Side-chain swaps in a minibinder against a SixA phosphatase family protein

The target is a SixA phosphatase family protein from Mariniradius.

Target sequence: MLALYLLRHGESTPVNSVSGDIGRNLTSTGREKLLQLAKLLKRKNINFDHLLVSPAKRTMETKSVLESELGDLDFEIDESLYEGIPRALIDAICRQPKEFKSILLVGHNPGISAVASYFSGDNFISLSPGMMAIIYFNLEDWKMLSANSGTLMEILH

Starting sequence of the binder: MTEKEEKILEKIVDKMSSSLLKKAKELAEKKPGSGKAKELAKRAEVLAFKDYPAAQSLVEELASL

The two are predicted to dock like this:
Amino acid sequence: MLALYLLRHGESTPVNSVSGDIGRNLTSTGREKLLQLAKLLKRKNINFDHLLVSPAKRTMETKSVLESELGDLDFEIDESLYEGIPRALIDAICRQPKEFKSILLVGHNPGISAVASYFSGDNFISLSPGMMAIIYFNLEDWKMLSANSGTLMEILH
Amino acid sequence: MTEKEEKILEKIVDKMSSSLLKKAKELAEKKPGSGKAKELAKRAEVLAFKDYPAAQSLVEELASL
């Protein structure tokens, strides 16, 4: 069984001309909500074999808030996840080695919500900042993932 | 990815754009005296199927009013 965790980065400051979109930071409210999510993951004994994260400041900060409670995560920065179309996210997930049984992806809308909906079939999933979709697959290899091949187990916020 | 699967994704993105429009309208209706809320909602409506990230930013600003 494979477990996919899809997390939209936390609430972030508006874009400005100095740092641009990629440089937007989390707000203090966004950080607080992510800290509560991290504590919830710890209480649920949820662990990740690998983390895929966009290079944006807000996704990297989201990772750091989770690590403050969960400890250091094995991770990879993937530039295709920044403003990536849903296909780019699916390709990144499907390339993962089968030895990883649980993967966290920290990304952006619309891609992250579209991928959650795509794998869950008839569910229309719209993730707000700091929301996590949990999807299980009764499969052994990430390359076998396809449309509607997963089950939405829970949305945490 | 197959042509069939790409079409499924396309339908999902279209549903996301429609849902964003609905949310913009609902938020503006909660602030009927706000000219800014009306303007943000109109802008989001124009962009929802053309530039989803831009439309989403407008809806988030609208929600923060």

All structures and effects on binding described here come from computation, and none from experiment.

The binder bearing E5Q and Y52F is predicted to underperform the starting design. In its first helix, E5 hydrogen-bonds to target Y118 and the backbone of A147, whereas Q5 only rests against Y118. In the third helix, F52 touches target P110 just as Y52 does. The lost hydrogen bonds are a plausible cause, although the swaps are not tested apart. The starting sequence remains the working design.

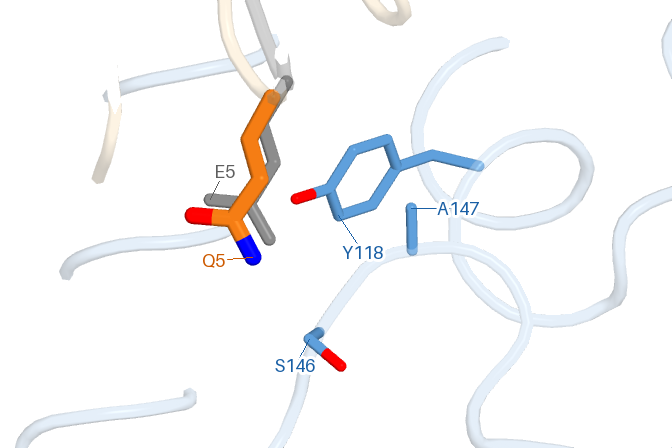
E5Q beside target Y118, S146 and A147, with the old side chain gray, the new one orange and the target's residues blue. Here and below, any dashes link polar atoms that lie close in one sampled model; the text goes by what most predictions agree on, which may be fewer bonds.

The variant with E5D and M16N is modelled as a far worse binder than the working design. No reliable bound arrangement emerges, so the new contacts are unknown. Both swaps shorten a side chain, and N16 puts a small polar amide where methionine lies against target P110, S113, A114 and F124. It may leave that largely nonpolar patch poorly covered.

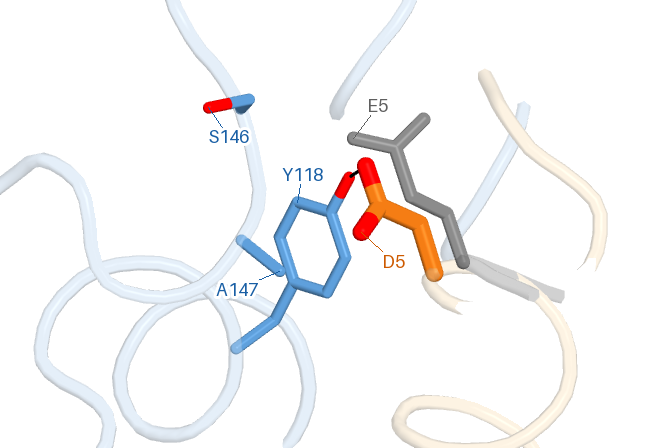
E5D with target Y118, S146 and A147.

For the binder carrying M16I alone, predicted association is disfavored relative to the working design. I16 touches the same target residues as methionine, but binder E5 loses its hydrogen bond to the target A147 backbone. Isoleucine branches close to the main chain and may seat the helix differently from an unbranched, flexible residue.

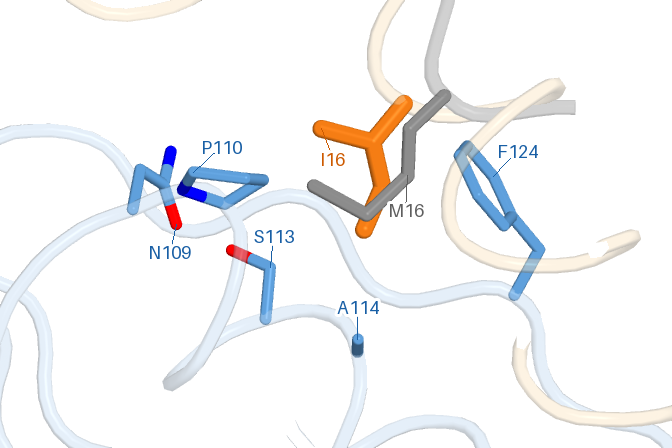
M16I among target N109, P110, S113, A114 and F124.

Carrying E6K and M16R, the binder is expected to bind much worse than the working design, and it cannot be placed on the target with confidence. Binder E6 forms a salt bridge with target R87, which lysine would replace with like charges facing each other. R16 also brings a bulky charged group to the patch around target F124. Either could be damaging.

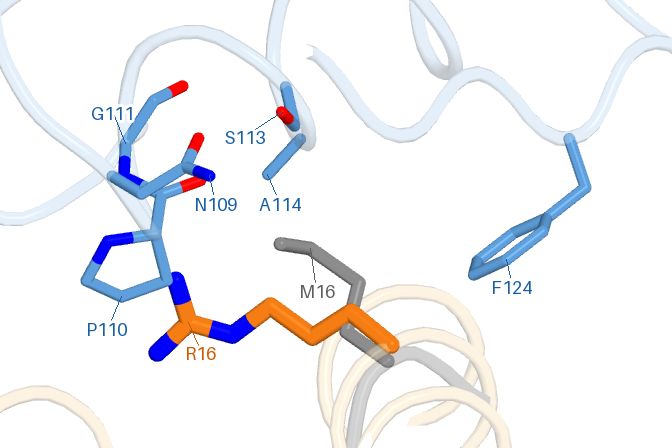
M16R, laid onto the earlier design's pose, near target P110, S113, A114 and F124.

The computed effect on affinity of I12L with E60D is strongly beneficial. In the first helix, L12 keeps isoleucine's contacts with target A114, S117 and Y118. In the third, the salt bridge from position 60 moves from target R8 to R24. Binder V13 now meets target P86, and binder M16 trades A114 for S126. Leucine suits a helix better than isoleucine and may let this face settle more closely, but neither swap can be credited alone. Both enter the working design.

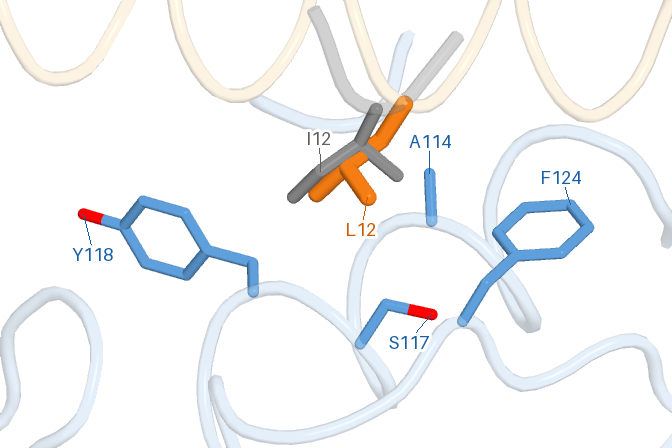
I12L against target A114, S117, Y118 and F124.

Applied to this binder, Y52P is predicted to be beneficial for binding. Tyrosine here lies against target N109 and P110, while proline touches only P110. The first helix adjusts too: M1 reaches target Y118, and E5 gains contact with S146 and A147 while losing its hydrogen bond to Y118. Binder L12 and M16 let go of target A114 and N109, respectively. These mixed changes do not clearly explain the gain, though a compact, rigid residue may suit this part of the third helix. P52 is carried forward.

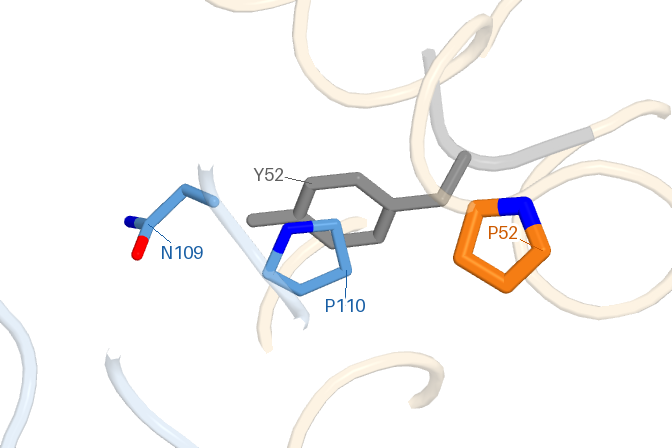
Y52P next to target N109 and P110.

The binder bearing A54K is computed to perform like the working design. Neither alanine nor lysine at this third-helix position makes a lasting contact with the target, so the added length and charge appear to matter little. A54 stays.

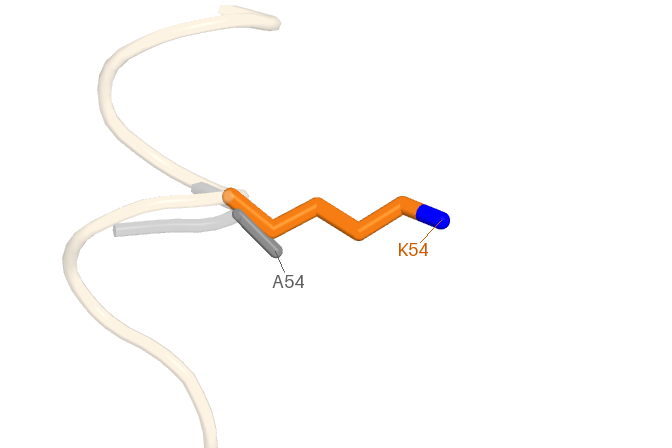
A54K, with no target residue close enough to be drawn.

With K15R and D60W, the design is a far worse binder in the prediction, and no dependable complex is obtained. In the working design, binder K15 rests on target F124 and D60 now pairs with target R8. Arginine preserves the charge at 15, but tryptophan removes the salt bridge and sets a large ring near the target's arginines. D60W is therefore the likelier cause, though it is not isolated.

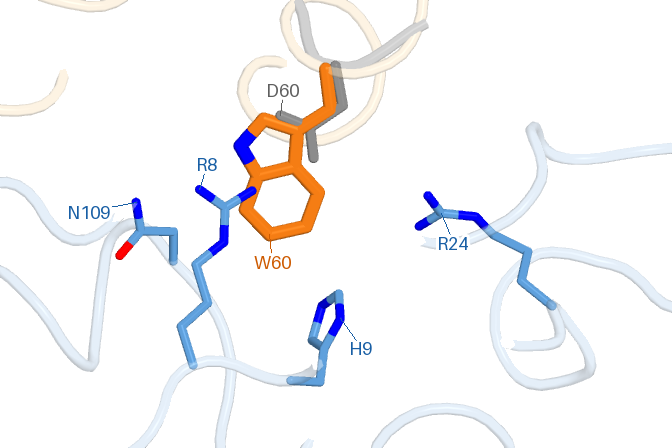
D60W, laid onto the earlier design's pose, near target R8, H9, R24 and N109.

For the binder carrying K15F and P53W, modelled association is less favorable than for the working design. F15 lies on target F124, as lysine does. In the third helix, P53 touches target P110, and W53 extends this to E83, G84, I85 and P86, while binder M1 loses target Y118. A broader footprint need not fit better, and the large ring may displace the binder. Both swaps are dropped.

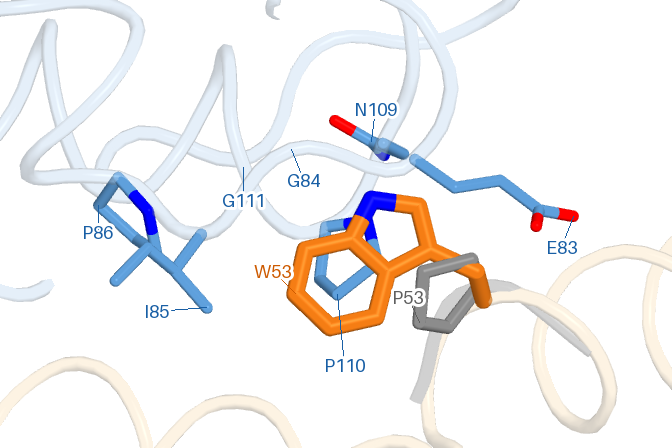
P53W beside target E83, G84, I85, P86 and P110.

Carrying I8E and M16I, the binder is predicted to bind far worse than the working design. In the first helix, I8 only grazes target Y118 and A147, and E8 grazes A147 alone. I16 keeps methionine's partners, while binder M1 again loses target Y118. These small changes do not account for so large a drop. M16I is already unfavorable on its own, and a charge at the edge of the nonpolar surface may add to the cost.

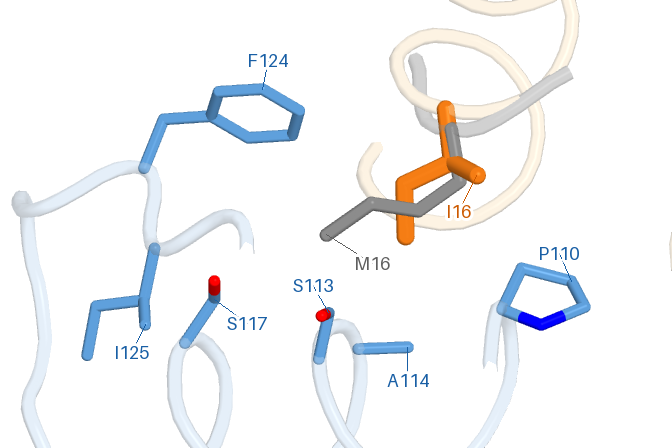
M16I with target P110, S113, A114, S117, F124 and I125.

The expected effect on affinity of E10Q with M16Q is beneficial. Binder position 10 has no persistent target contact before or after. Q16 retains methionine's contacts with target P110, S113, A114 and F124 and adds a hydrogen bond to the backbone of I125. Glutamine has a similar unbranched reach, with an amide tip that can pair with exposed main chain. Binder L12 gains target N123, while E5 stops packing against A147 and K15 draws away from F124. The new hydrogen bond is an attractive explanation, although E10Q may contribute. Both swaps join the working design.

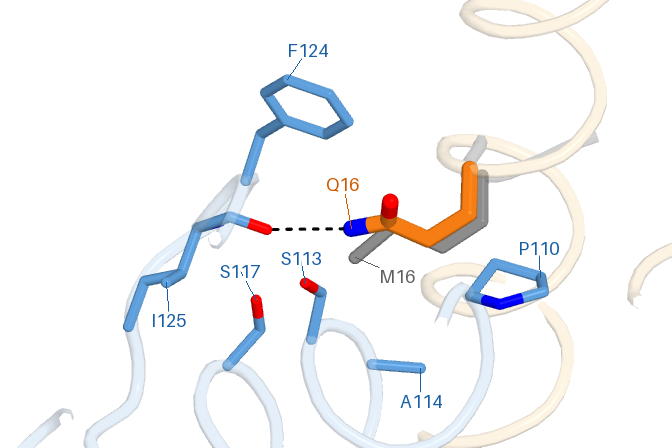
M16Q among target P110, S113, A114, S117, F124 and I125.

Introduced into this design, Q16L is predicted to be detrimental. Leucine covers the same target residues but cannot hydrogen-bond to I125, and binder L20 loses target P110. Added contacts from binder E5, L9 and K15 to target A147, A114 and F124, respectively, do not compensate. This single swap supports the idea that the amide contributes something nonpolar packing cannot.

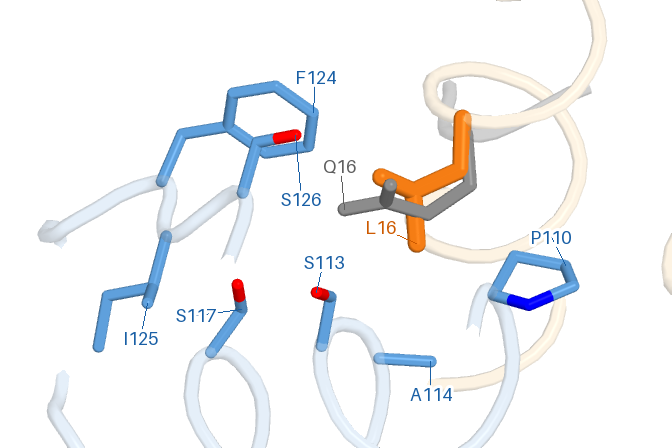
Q16L beside target P110, S113, A114, F124 and I125.

The binder bearing L9K falls far short of the working design in the model, with no trustworthy placement on the target. In the first helix, L9 nestles among target P86, R87, I90 and Y118. Lysine would put a positive charge into this mostly hydrophobic site and next to an arginine, which probably explains the loss.

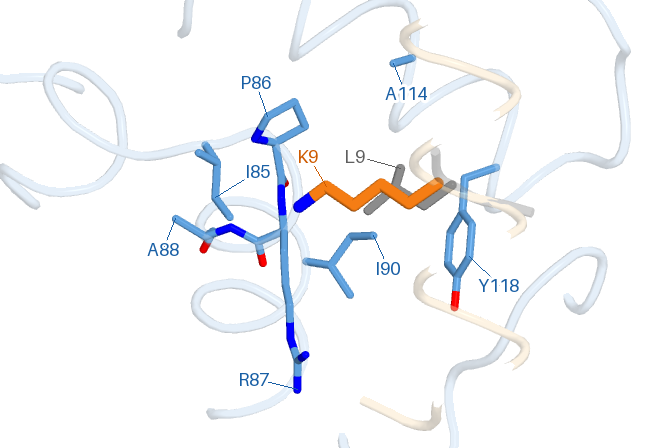
L9K, laid onto the earlier design's pose, near target P86, R87, I90 and Y118.

The K15V variant is computed to be a worse binder than the working design. K15 by now only brushes target N123 and F124, whereas valine sits against F124. The contacts do not explain the decline, though valine's poor fit to helical backbones may play a part. K15 is retained.

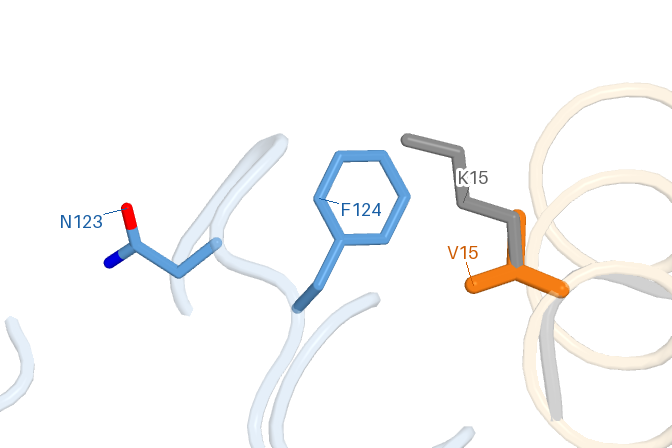
K15V next to target N123 and F124.

For the binder carrying M1Y and L9I, predicted association is strongly disfavored relative to the working design. At the binder's N-terminus, Y1 keeps methionine's contacts with target R87 and I90 and adds packing and a hydrogen bond to D91. I9 still meets target P86, I90 and Y118 but loses R87. Binder E5 also loses target S146, and Q16 loses S113. Either the larger ring or the altered branching could shift the helix, and the new hydrogen bond does not rescue the pair.

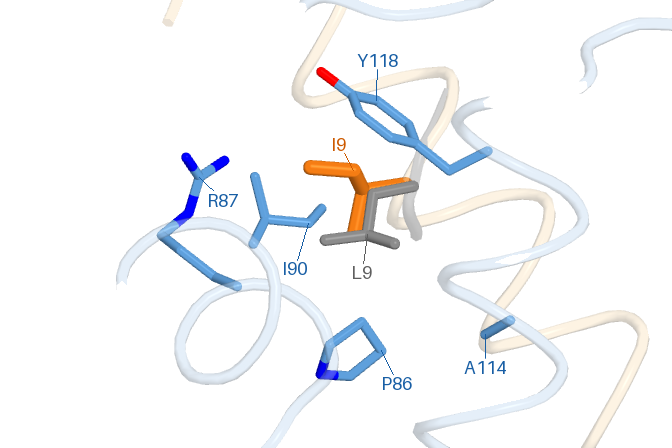
L9I among target P86, R87, I90, A114 and Y118.

Carrying Q16I, the binder is expected to bind much worse than the working design. Isoleucine keeps target P110, A114 and F124 but gives up S113 and the I125 hydrogen bond. Binder L12 loses target N123 and L20 loses P110, although K15 regains F124. Leucine also lacks the hydrogen bond and costs less, so branching near the backbone seems to be an additional handicap.

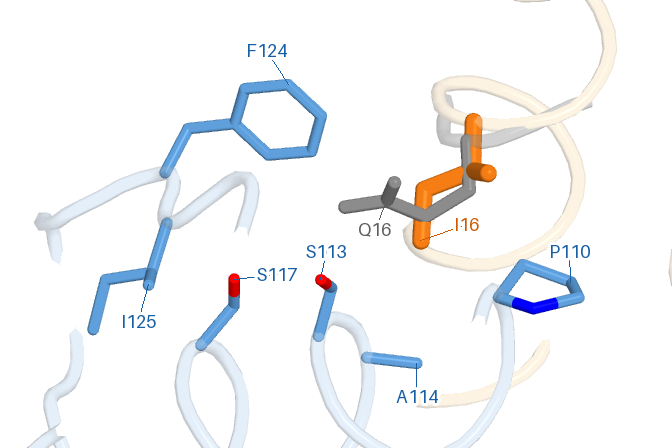
Q16I with target P110, S113, A114, F124 and I125.

The modelled effect on affinity of Q16G with P52I is severely detrimental. Glycine has no side chain to fill the site or bond to target I125, and it barely reaches F124. Binder S19 and L20 lose target F124 and P110, respectively, while I52 touches P110 as proline does. The emptied site and glycine's tendency to loosen helices are likely causes, though P52I may share the cost.

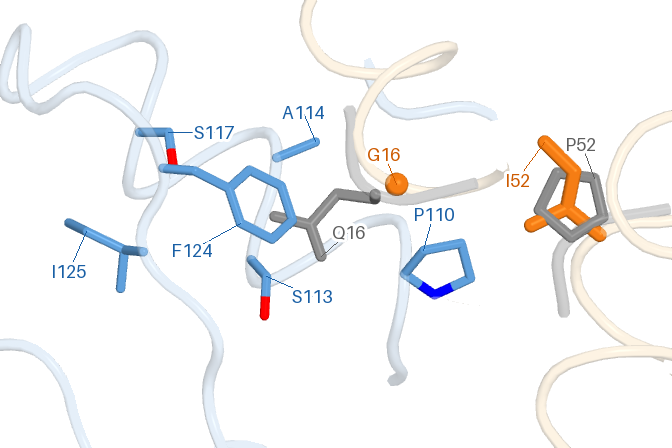
The Q16G and P52I design, with target P110, S113, A114, S117, F124 and I125.

Applied alone, E5D is predicted to be neutral for binding. Like glutamate, aspartate touches target Y118 and hydrogen-bonds to the A147 backbone. It adds a hydrogen bond to Y118 and exchanges packing on S146 for A147. Either acid appears to serve, which suggests that M16N is the main problem in the earlier pair containing E5D, although the surrounding sequence has since changed. E5 stays.

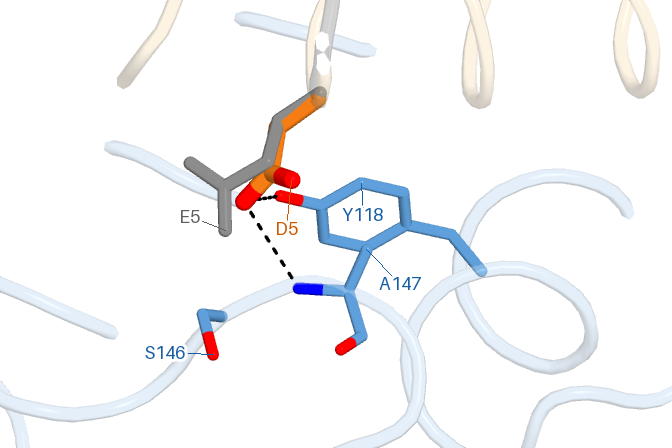
E5D beside target Y118, S146 and A147.

The best design overall carries E10Q, I12L, M16Q, Y52P and E60D. It has a confidently modelled interface and is predicted to bind far better than the starting design.

Final sequence of the binder: MTEKEEKILQKLVDKQSSSLLKKAKELAEKKPGSGKAKELAKRAEVLAFKDPPAAQSLVDELASL

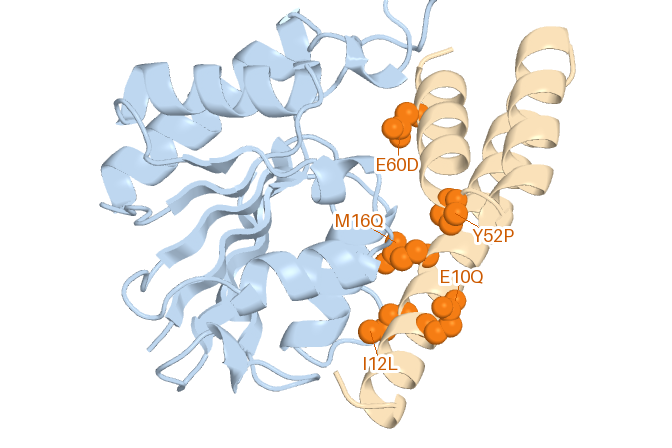
The whole final complex, with the target pale blue, the binder pale orange and the side chains that differ from the start as orange spheres.

For this target, the predictions favor a first helix with a closely fitting, largely nonpolar face. Binder L9 lies among target P86, R87, I90 and Y118, flanked by M1 and V13, and L12 covers S117, Y118 and N123. Position 16 does best with glutamine, which is long enough to lie across target P110, S113, A114 and F124 and can hydrogen-bond to the I125 backbone. Binder S19 and L20 extend this face over target F124 and P110.

Acidic side chains are favored around the edges: glutamate or aspartate at 5 for the target A147 backbone, E6 opposite R87, and D60 near R8 and R24. In the third helix, compact P52 is preferred to tyrosine and joins P53 against target P110, while Q56, S57 and E61 meet target N109, R24 and P14, respectively. Position 54 tolerates lysine.

The predictions argue against lysine at 9, valine at 15, and leucine or especially isoleucine at 16. With less certainty, because they are tested only in pairs, they also disfavor very short or charged residues at 16, loss of the acids at 5, 6 and 60, glutamate at 8, isoleucine at 9, and large aromatic rings at 1, 15 or 53, even where such rings touch more of the target.